Engineer: The target is a KEOPS complex subunit from a Thermoprotei archaeon: MEISLTIRVDAASTLVAKALSEALEPDNVQLPERVQLAVRVRGEILEISLRSSDIGSLLNTMNDILSCLQPALKLSLKHS

The starting antibody Fv, with heavy (HC) and light (LC) chains each numbered sequentially, is: VH: EVQLVESGGGLIQPGGSLRLSCVVSGFTISSYSMSWIRQAPGKGLEWVSVIRKKGKIYYADSVKGRFTISRDSSQNTLYLQMNSLRAEDTAVYYCARRGKYVDAWGQGTLVTVSS VL: DIQMTQSPSPLSASVGDRVTITCQASQDFIPYLNWYQQKPGKAPKLLIHDFDILHAGVPSRFSGSGSGTDFTFTISSLQPEDIATYYCQQYNYKSTTFGGGTKVEIK

A model of the two together, with the target as the first chain:
């Protein structure tokens, strides 16, 4: 059994969407062995997809992703 | 003025060992993910290993258990220890600086594994 | 490890032709997909990163597209200096995989 989670962030601008995507670069995210992650910017939308057979790892990864996004969102809002 | 200079390649018999070095300049090696990428003569690019800036290490399945990547921040040098070499390990080995893409390459060093 | 199957290989075209190269991944969830150009005796050079973002200084005739498992690289009007081998490359946070390469020749 696999669990999929998709998070779509409407960043309201391409600049903000790209900034959020950069916060999720490989060196900024601790990814468990059982979790697959994909991040894509489409216009003003940041699309984050997670897949895992381990719900605990999925939840922990989701929390890490949201923690990475908070600083980037604060910086982007000051410039938008 | 980012430069990556590989050395340590040469001719070795199957089963032998070699250590490759990559001296970098223009950046601090521990601030970037560093990778080895190889290319067999007339063939395509093959990723070998990465050491991420925070120290996590990954290997291609084809080299796991035989190759060891490491770095020395005081010498600004990346290493690849290659043990139990096989004919299919014959390639030019590139040192590479990596983010979400490879943004700097060395010139490569040739490793030939032949009896 | 994810396999990247690249086609065609090789490819012959005339100056001015639209050239299309494809890469197919063995599984989905590809966080990063990049395209490189390699000329004989040289290290590869980045052309496109993040699926469709043109790297600084790269001519606009180069482009990338695709999603899921299917990705496309296009040269809108082939120039003589575009003779090279082209590689796709995926990166999934743990490992990197290159396609087998497409050698582009002028006929």
């Amino acid at each position: 059994m696999e669990i999929s989670l998709t998070i779509r962030v409407d960043a309201a601008s391409t600049l903000v969407a790209k900034a959020l995507s950069e916060a999720l670069e490989p060196d900024n995210v601790q990814l468990p062995e059982r979790v697959q992650l994909a991040v894509r910017v489409r216009g003003e939308i940041l699309e984050i997809s997670l897949r895992s057979s381990d719900i605990g790892s999925l939840l922990n990864t989701m929390n890490d992703i949201l923690s990475c996004l908070q600083p980037a969102l604060k910086l982007s809002l000051k410039h938008s | 003025e980012v430069q990556l200079v590989e050395s340590g390649g040469g001719l070795i018999q199957p089963g032998g060992s070699l250590r490759l070095s990559c001296v970098v300049s223009g950046f601090t090696i521990s601030s970037y993910s560093m990778s080895w990428i190889r290319q067999a003569p007339g063939k395509g690019l093959e990723w070998v290993s990465v050491i991420r800036k925070k120290g996590k290490i990954y290997y291609a399945d084809s080299v796991k258990g035989r190759f060891t990547i490491s770095r020395d921040s005081s010498q600004n040098t990346l290493y690849l220890q290659m043990n139990s070499l096989r004919a299919e390990d014959t390639a030019v080995y590139y040192c590479a600086r990596r983010g979400k893409y490879v943004d700097a390459w060395g010139q490569g060093t040739l490793v030939t594994v032949s009896s | 490890d994810i396999q990247m199957t690249q086609s065609p290989s090789p490819l012959s075209a005339s100056v001015g032709d639209r050239v299309t190269i494809t890469c197919q991944a063995s599984q989905d969830f590809i966080p990063y997909l990049n395209w490189y150009q390699q000329k004989p005796g040289k290290a590869p050079k980045l052309l496109i990163h993040d699926f469709d973002i043109l790297h600084a200084g790269v001519p606009s005739r180069f482009s990338g597209s695709g999603s899921g498992t299917d990705f496309t690289f296009t040269i809108s009007s082939l120039q003589p200096e575009d003779i090279a081998t082209y590689y796709c490359q995926q990166y999934n946070y743990k490992s990197t995989t290159f396609g087998g390469g497409t050698k582009v020749e002028i006929k």

All structures and effects here are computed, not measured by experiment.

What do LC F29V and LC Y93H do together?

Analyst: Predicted binding is greatly reduced. In the parent sequence, LC F29 lies against target strand residues including A38 and R51, while LC Y93 touches target P26, L31 and L37. The mutant has no reliable pose, perhaps because both contact patches lose bulk.

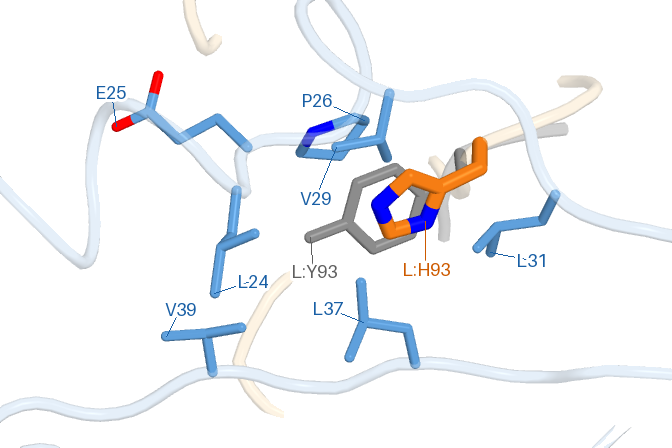
LC Y93H near target P26, L31 and L37, with the old side chain gray, the new one orange and target residues blue. The close-ups each come from a single predicted structure, whose polar contacts are dashed; the text goes by what most predictions agree on, which may be fewer bonds.

Engineer: How about HC R52V with LC I30L and K94L?

Analyst: These are predicted to be damaging. HC R52 forms a salt bridge with target D27, and LC K94 hydrogen-bonds to the target backbone at P32 and E33. Aliphatic side chains can do neither, though without a dependable pose, blame is uncertain.

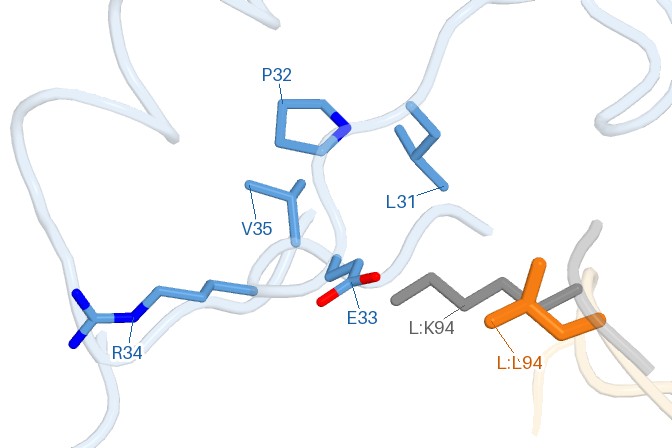
LC K94L beside target P32 and E33.

Engineer: And HC V102I with LC K94Q?

Analyst: Predicted binding is essentially unchanged. HC position 102 makes no lasting target contact either way. LC Q94 trades the lysine's backbone bonds for one to target V35, apparently an even exchange.

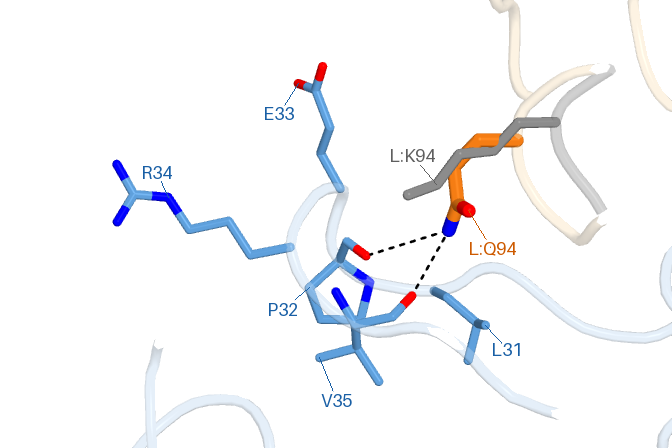
LC K94Q near target P32, E33 and V35.

Engineer: What happens with LC P31G and F51E?

Analyst: Predicted binding is improved, and this becomes the parent sequence. LC P31 rests on target A38, whereas glycine, which has the backbone NH that proline lacks, makes a backbone hydrogen bond with target R40. LC E51 replaces aromatic packing on R40 with salt bridges to target R40 and R42. The pose shifts, drawing LC F29 off the strand and bringing HC K53 and K54 to target N28. Either swap could contribute.

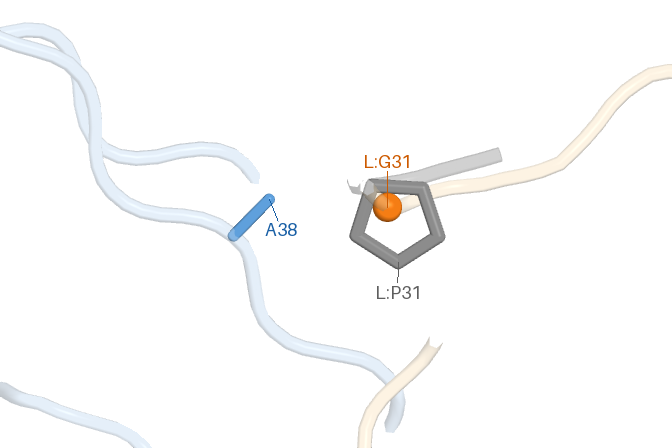
LC P31G by target A38, with the old binder laid onto the new pose.

Engineer: Next, HC K54R and LC F29Y?

Analyst: They are predicted to be tolerated, with no gain to keep. HC R54 gives up the lysine's backbone bond to target N28, and LC position 29 now only grazes the target with either ring. Neither seems critical in this pose.

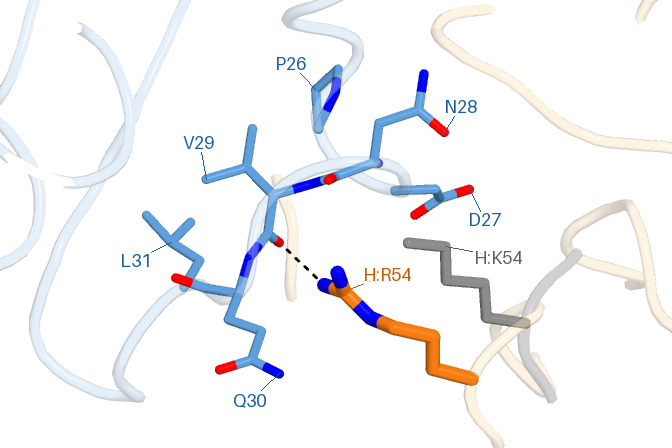
HC K54R near target D27, N28 and Q30.

Engineer: What about LC F29S and Y91F?

Analyst: Predicted binding stays about level, so the parent sequence stands. LC S29 skims target Q36 and R51 just as phenylalanine does, suggesting the ring is now dispensable. LC F91 settles against target P26, which the tyrosine only brushes.

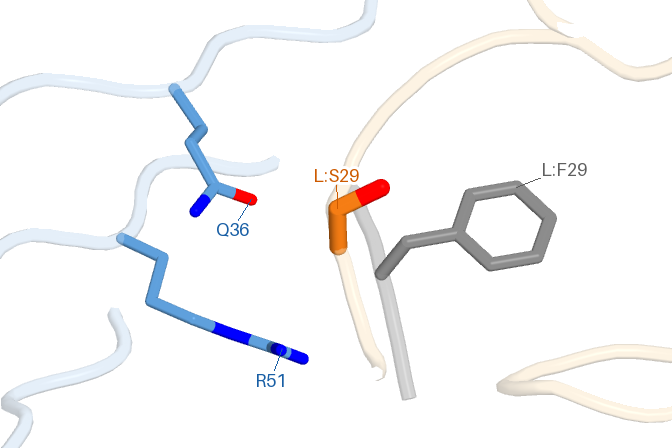
LC F29S beside target Q36 and R51.

Engineer: Suppose we take HC K53E and LC F29L?

Analyst: Predicted binding is reduced. HC K53 touches target D27 and bonds to N28, but glutamate puts a negative charge beside D27, and HC S33 loses its bond to that aspartate. Repulsion is the likely cause, since LC position 29 remains peripheral.

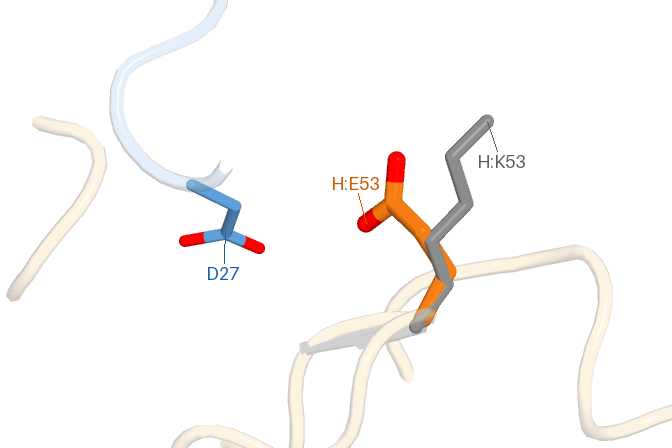
HC K53E by target D27, with the old binder laid onto the new pose.

Engineer: How does HC R52K fare with LC Y93R and K94Y?

Analyst: The trio is predicted to be advantageous and joins the parent sequence. HC K52 keeps the salt bridge to target D27, though not the backbone bond to P26. Where LC Y93 simply leans on target L31, arginine adds a salt bridge to E33 and backbone bonds at L31, P32 and V35. LC Y94 bonds to the target's E33 backbone and lies against Q36, where lysine makes little contact. Arginine plausibly suits this loop's carbonyls and acid, but its share isn't isolated.

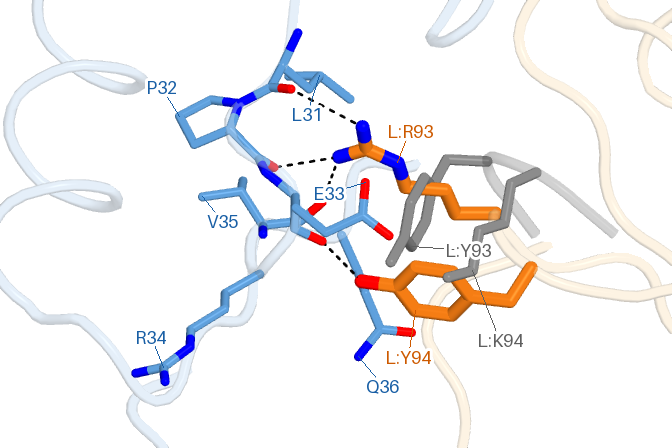
LC Y93R and K94Y along target residues L31 to Q36.

Engineer: And LC I30Q, Y91H and R93W?

Analyst: Predicted binding is sharply reduced, and no convincing pose emerges. The swaps put a polar group where LC I30 covers target A38 and its strand neighbours, replace the LC Y91 that bonds to target D27, and remove LC R93's charge. Any could matter.

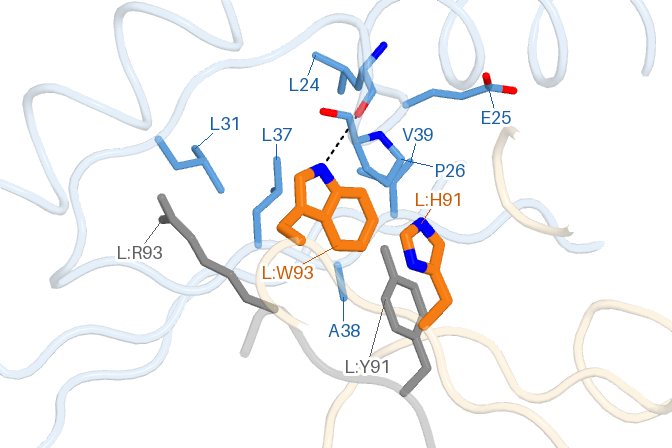
LC R93W and Y91H near target P26, L31 and L37.

Engineer: What of HC K100Q with LC T96S?

Analyst: That pair is predicted to be damaging. HC K100 forms a salt bridge with target E25 and bonds to the V39 backbone, while neutral glutamine hardly reaches the surface. LC position 96 has no stable target contact, so the lysine's loss is the likelier explanation.

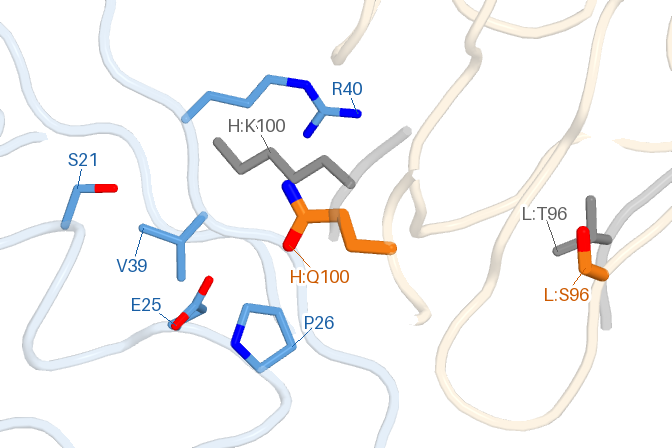
HC K100Q and LC T96S, with target E25, P26 and V39.

Engineer: Then LC Y32R, D50F and R93P?

Analyst: Predicted binding is heavily reduced, leaving no trustworthy pose. LC Y32 normally lies on target A38 and R40, and LC D50 makes a backbone bond with target R42. A new positive charge near those arginines may be repelled, and proline cannot supply LC R93's hydrogen bonds.

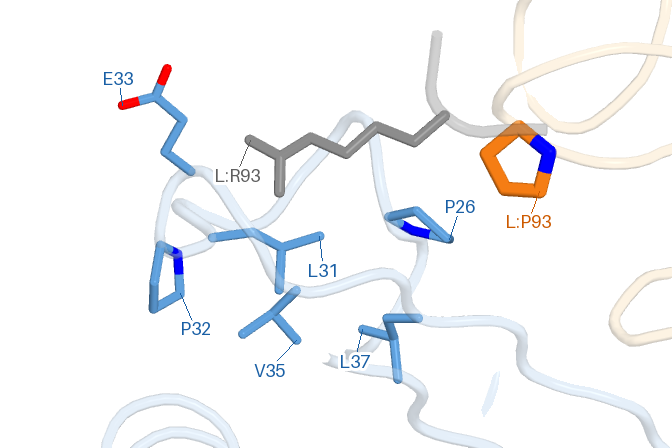
LC R93P near target L31, P32 and E33.

Engineer: How do LC Y32F and Y91R compare?

Analyst: Both together are predicted to be tolerated, but aren't carried forward. LC F32 loses the bond to the target's V39 backbone yet covers A38 through R40, so the ring seems more important than the hydroxyl. LC R91 drops the bond to target D27 at no evident net cost.

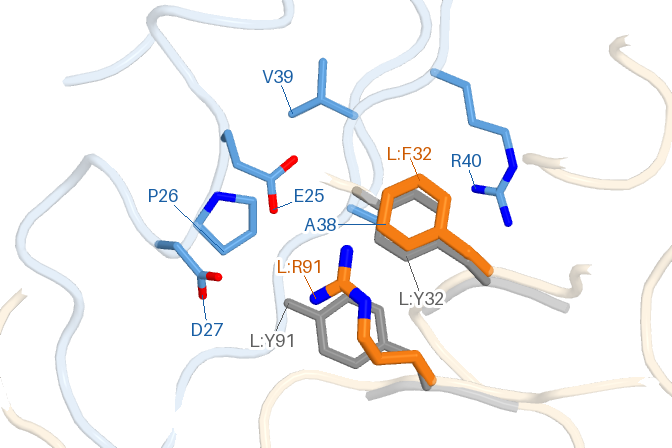
LC Y32F and Y91R, with target E25 to D27 and A38 to R40.

Engineer: What follows from LC E51Y, R93Y and Y94N?

Analyst: Predicted binding is reduced. LC Y51 offers one hydrogen bond to target R40 in place of two salt bridges. LC Y93 exchanges the arginine's polar network for packing on target P26, L31 and L37. LC N94 still bonds to the loop backbone, so the lost charge pairs look more responsible.

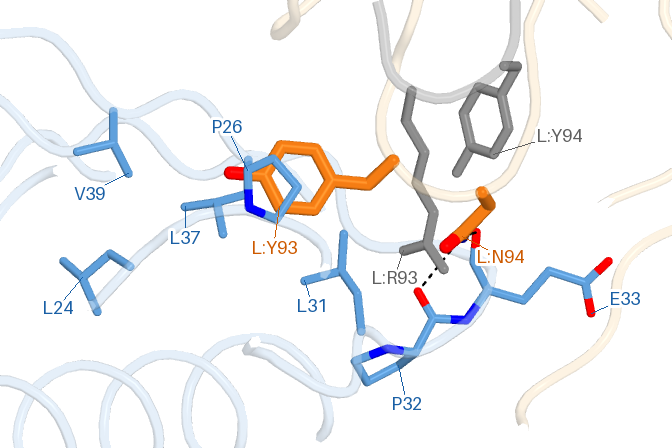
LC R93Y and Y94N near target L31, P32 and E33.

Engineer: And HC S33R with LC R93I?

Analyst: This mutant is predicted to be severely damaging. HC R33 replaces serine's hydrogen bond to target D27 with salt bridges to E25 and D27, but neighbouring HC K53 and K54 lose contacts. LC I93 merely sits against target P26 and L31. The new bridges apparently cannot offset these losses.

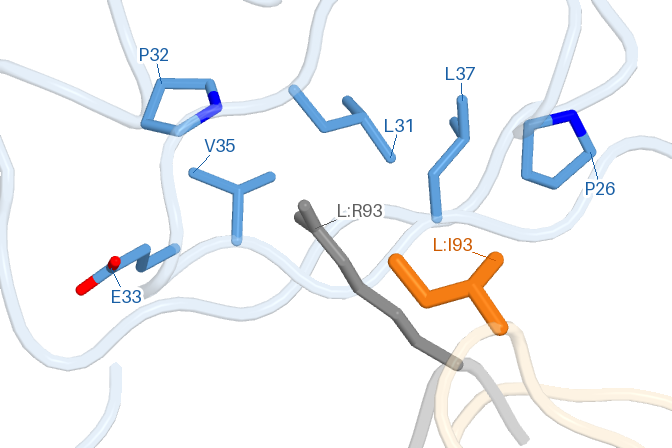
LC R93I beside target P26, L31 and E33.

Engineer: What about LC Y91I with T96S?

Analyst: Predicted binding is improved, giving a new parent sequence. LC I91 relinquishes the bond to target D27, and neither new residue holds a steady target contact. LC R93 gains a bond to the target's E33 backbone, but the contacts don't really explain the result.

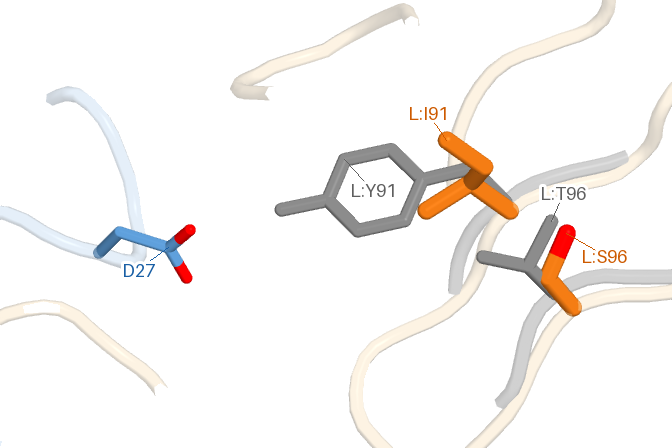
LC Y91I and T96S, with target D27.

Engineer: And LC G31S, Y32H and R93L?

Analyst: They are predicted to be highly damaging. LC S31 keeps the backbone bond with target R40, but LC H32 retains only the contact with target A38, and LC L93 replaces polar bonds with nonpolar packing. HC S33 and K52 also lose their bonds to target D27, suggesting a disturbance across the interface.

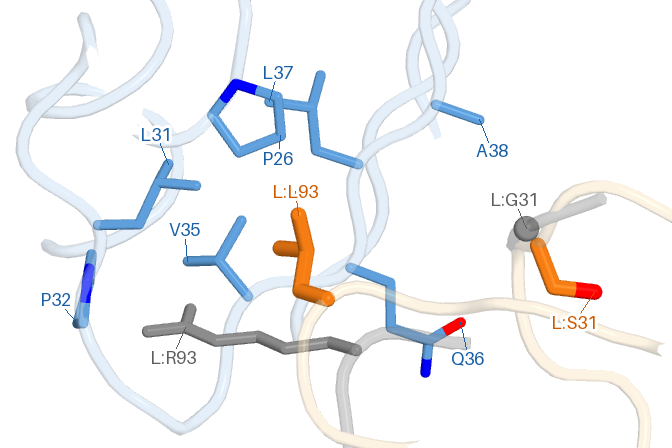
LC R93L and G31S, with target P26, L31, L37 and A38.

Engineer: Which design is best overall?

Analyst: The one carrying HC R52K and LC P31G, F51E, Y91I, Y93R, K94Y and T96S. Its predicted binding is greatly improved over the start, and its modelled interface is confident: VH: EVQLVESGGGLIQPGGSLRLSCVVSGFTISSYSMSWIRQAPGKGLEWVSVIKKKGKIYYADSVKGRFTISRDSSQNTLYLQMNSLRAEDTAVYYCARRGKYVDAWGQGTLVTVSS VL: DIQMTQSPSPLSASVGDRVTITCQASQDFIGYLNWYQQKPGKAPKLLIHDEDILHAGVPSRFSGSGSGTDFTFTISSLQPEDIATYYCQQINRYSSTFGGGTKVEIK

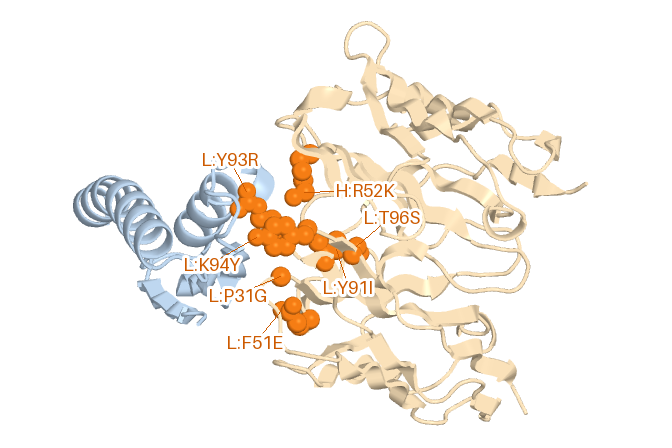
The final complex, with the target pale blue, the binder pale orange and side chains that differ from the start as orange spheres.

Engineer: So what does this target want from a binder?

Analyst: The predictions favor matching charges around a packed strand. Target E25 and D27 suit positive side chains at HC K52, K53, R98 and K100, with HC S33 adding a hydrogen bond. Target R40, R42 and R51 suit acids at LC E51, D52 and D28. Around target A38, the favored arrangement is hydrophobic LC I30, glycine at LC 31 and tyrosine or phenylalanine at LC 32. The target's L31 to V35 loop suits LC R93, with LC Y94 alongside. LC position 29 is permissive in the shifted pose.

The predictions argue against an acid beside target D27, neutralizing HC K100, or replacing LC R93. Every mutant lacking that arginine after its introduction is predicted to bind less well, though each also carries other swaps.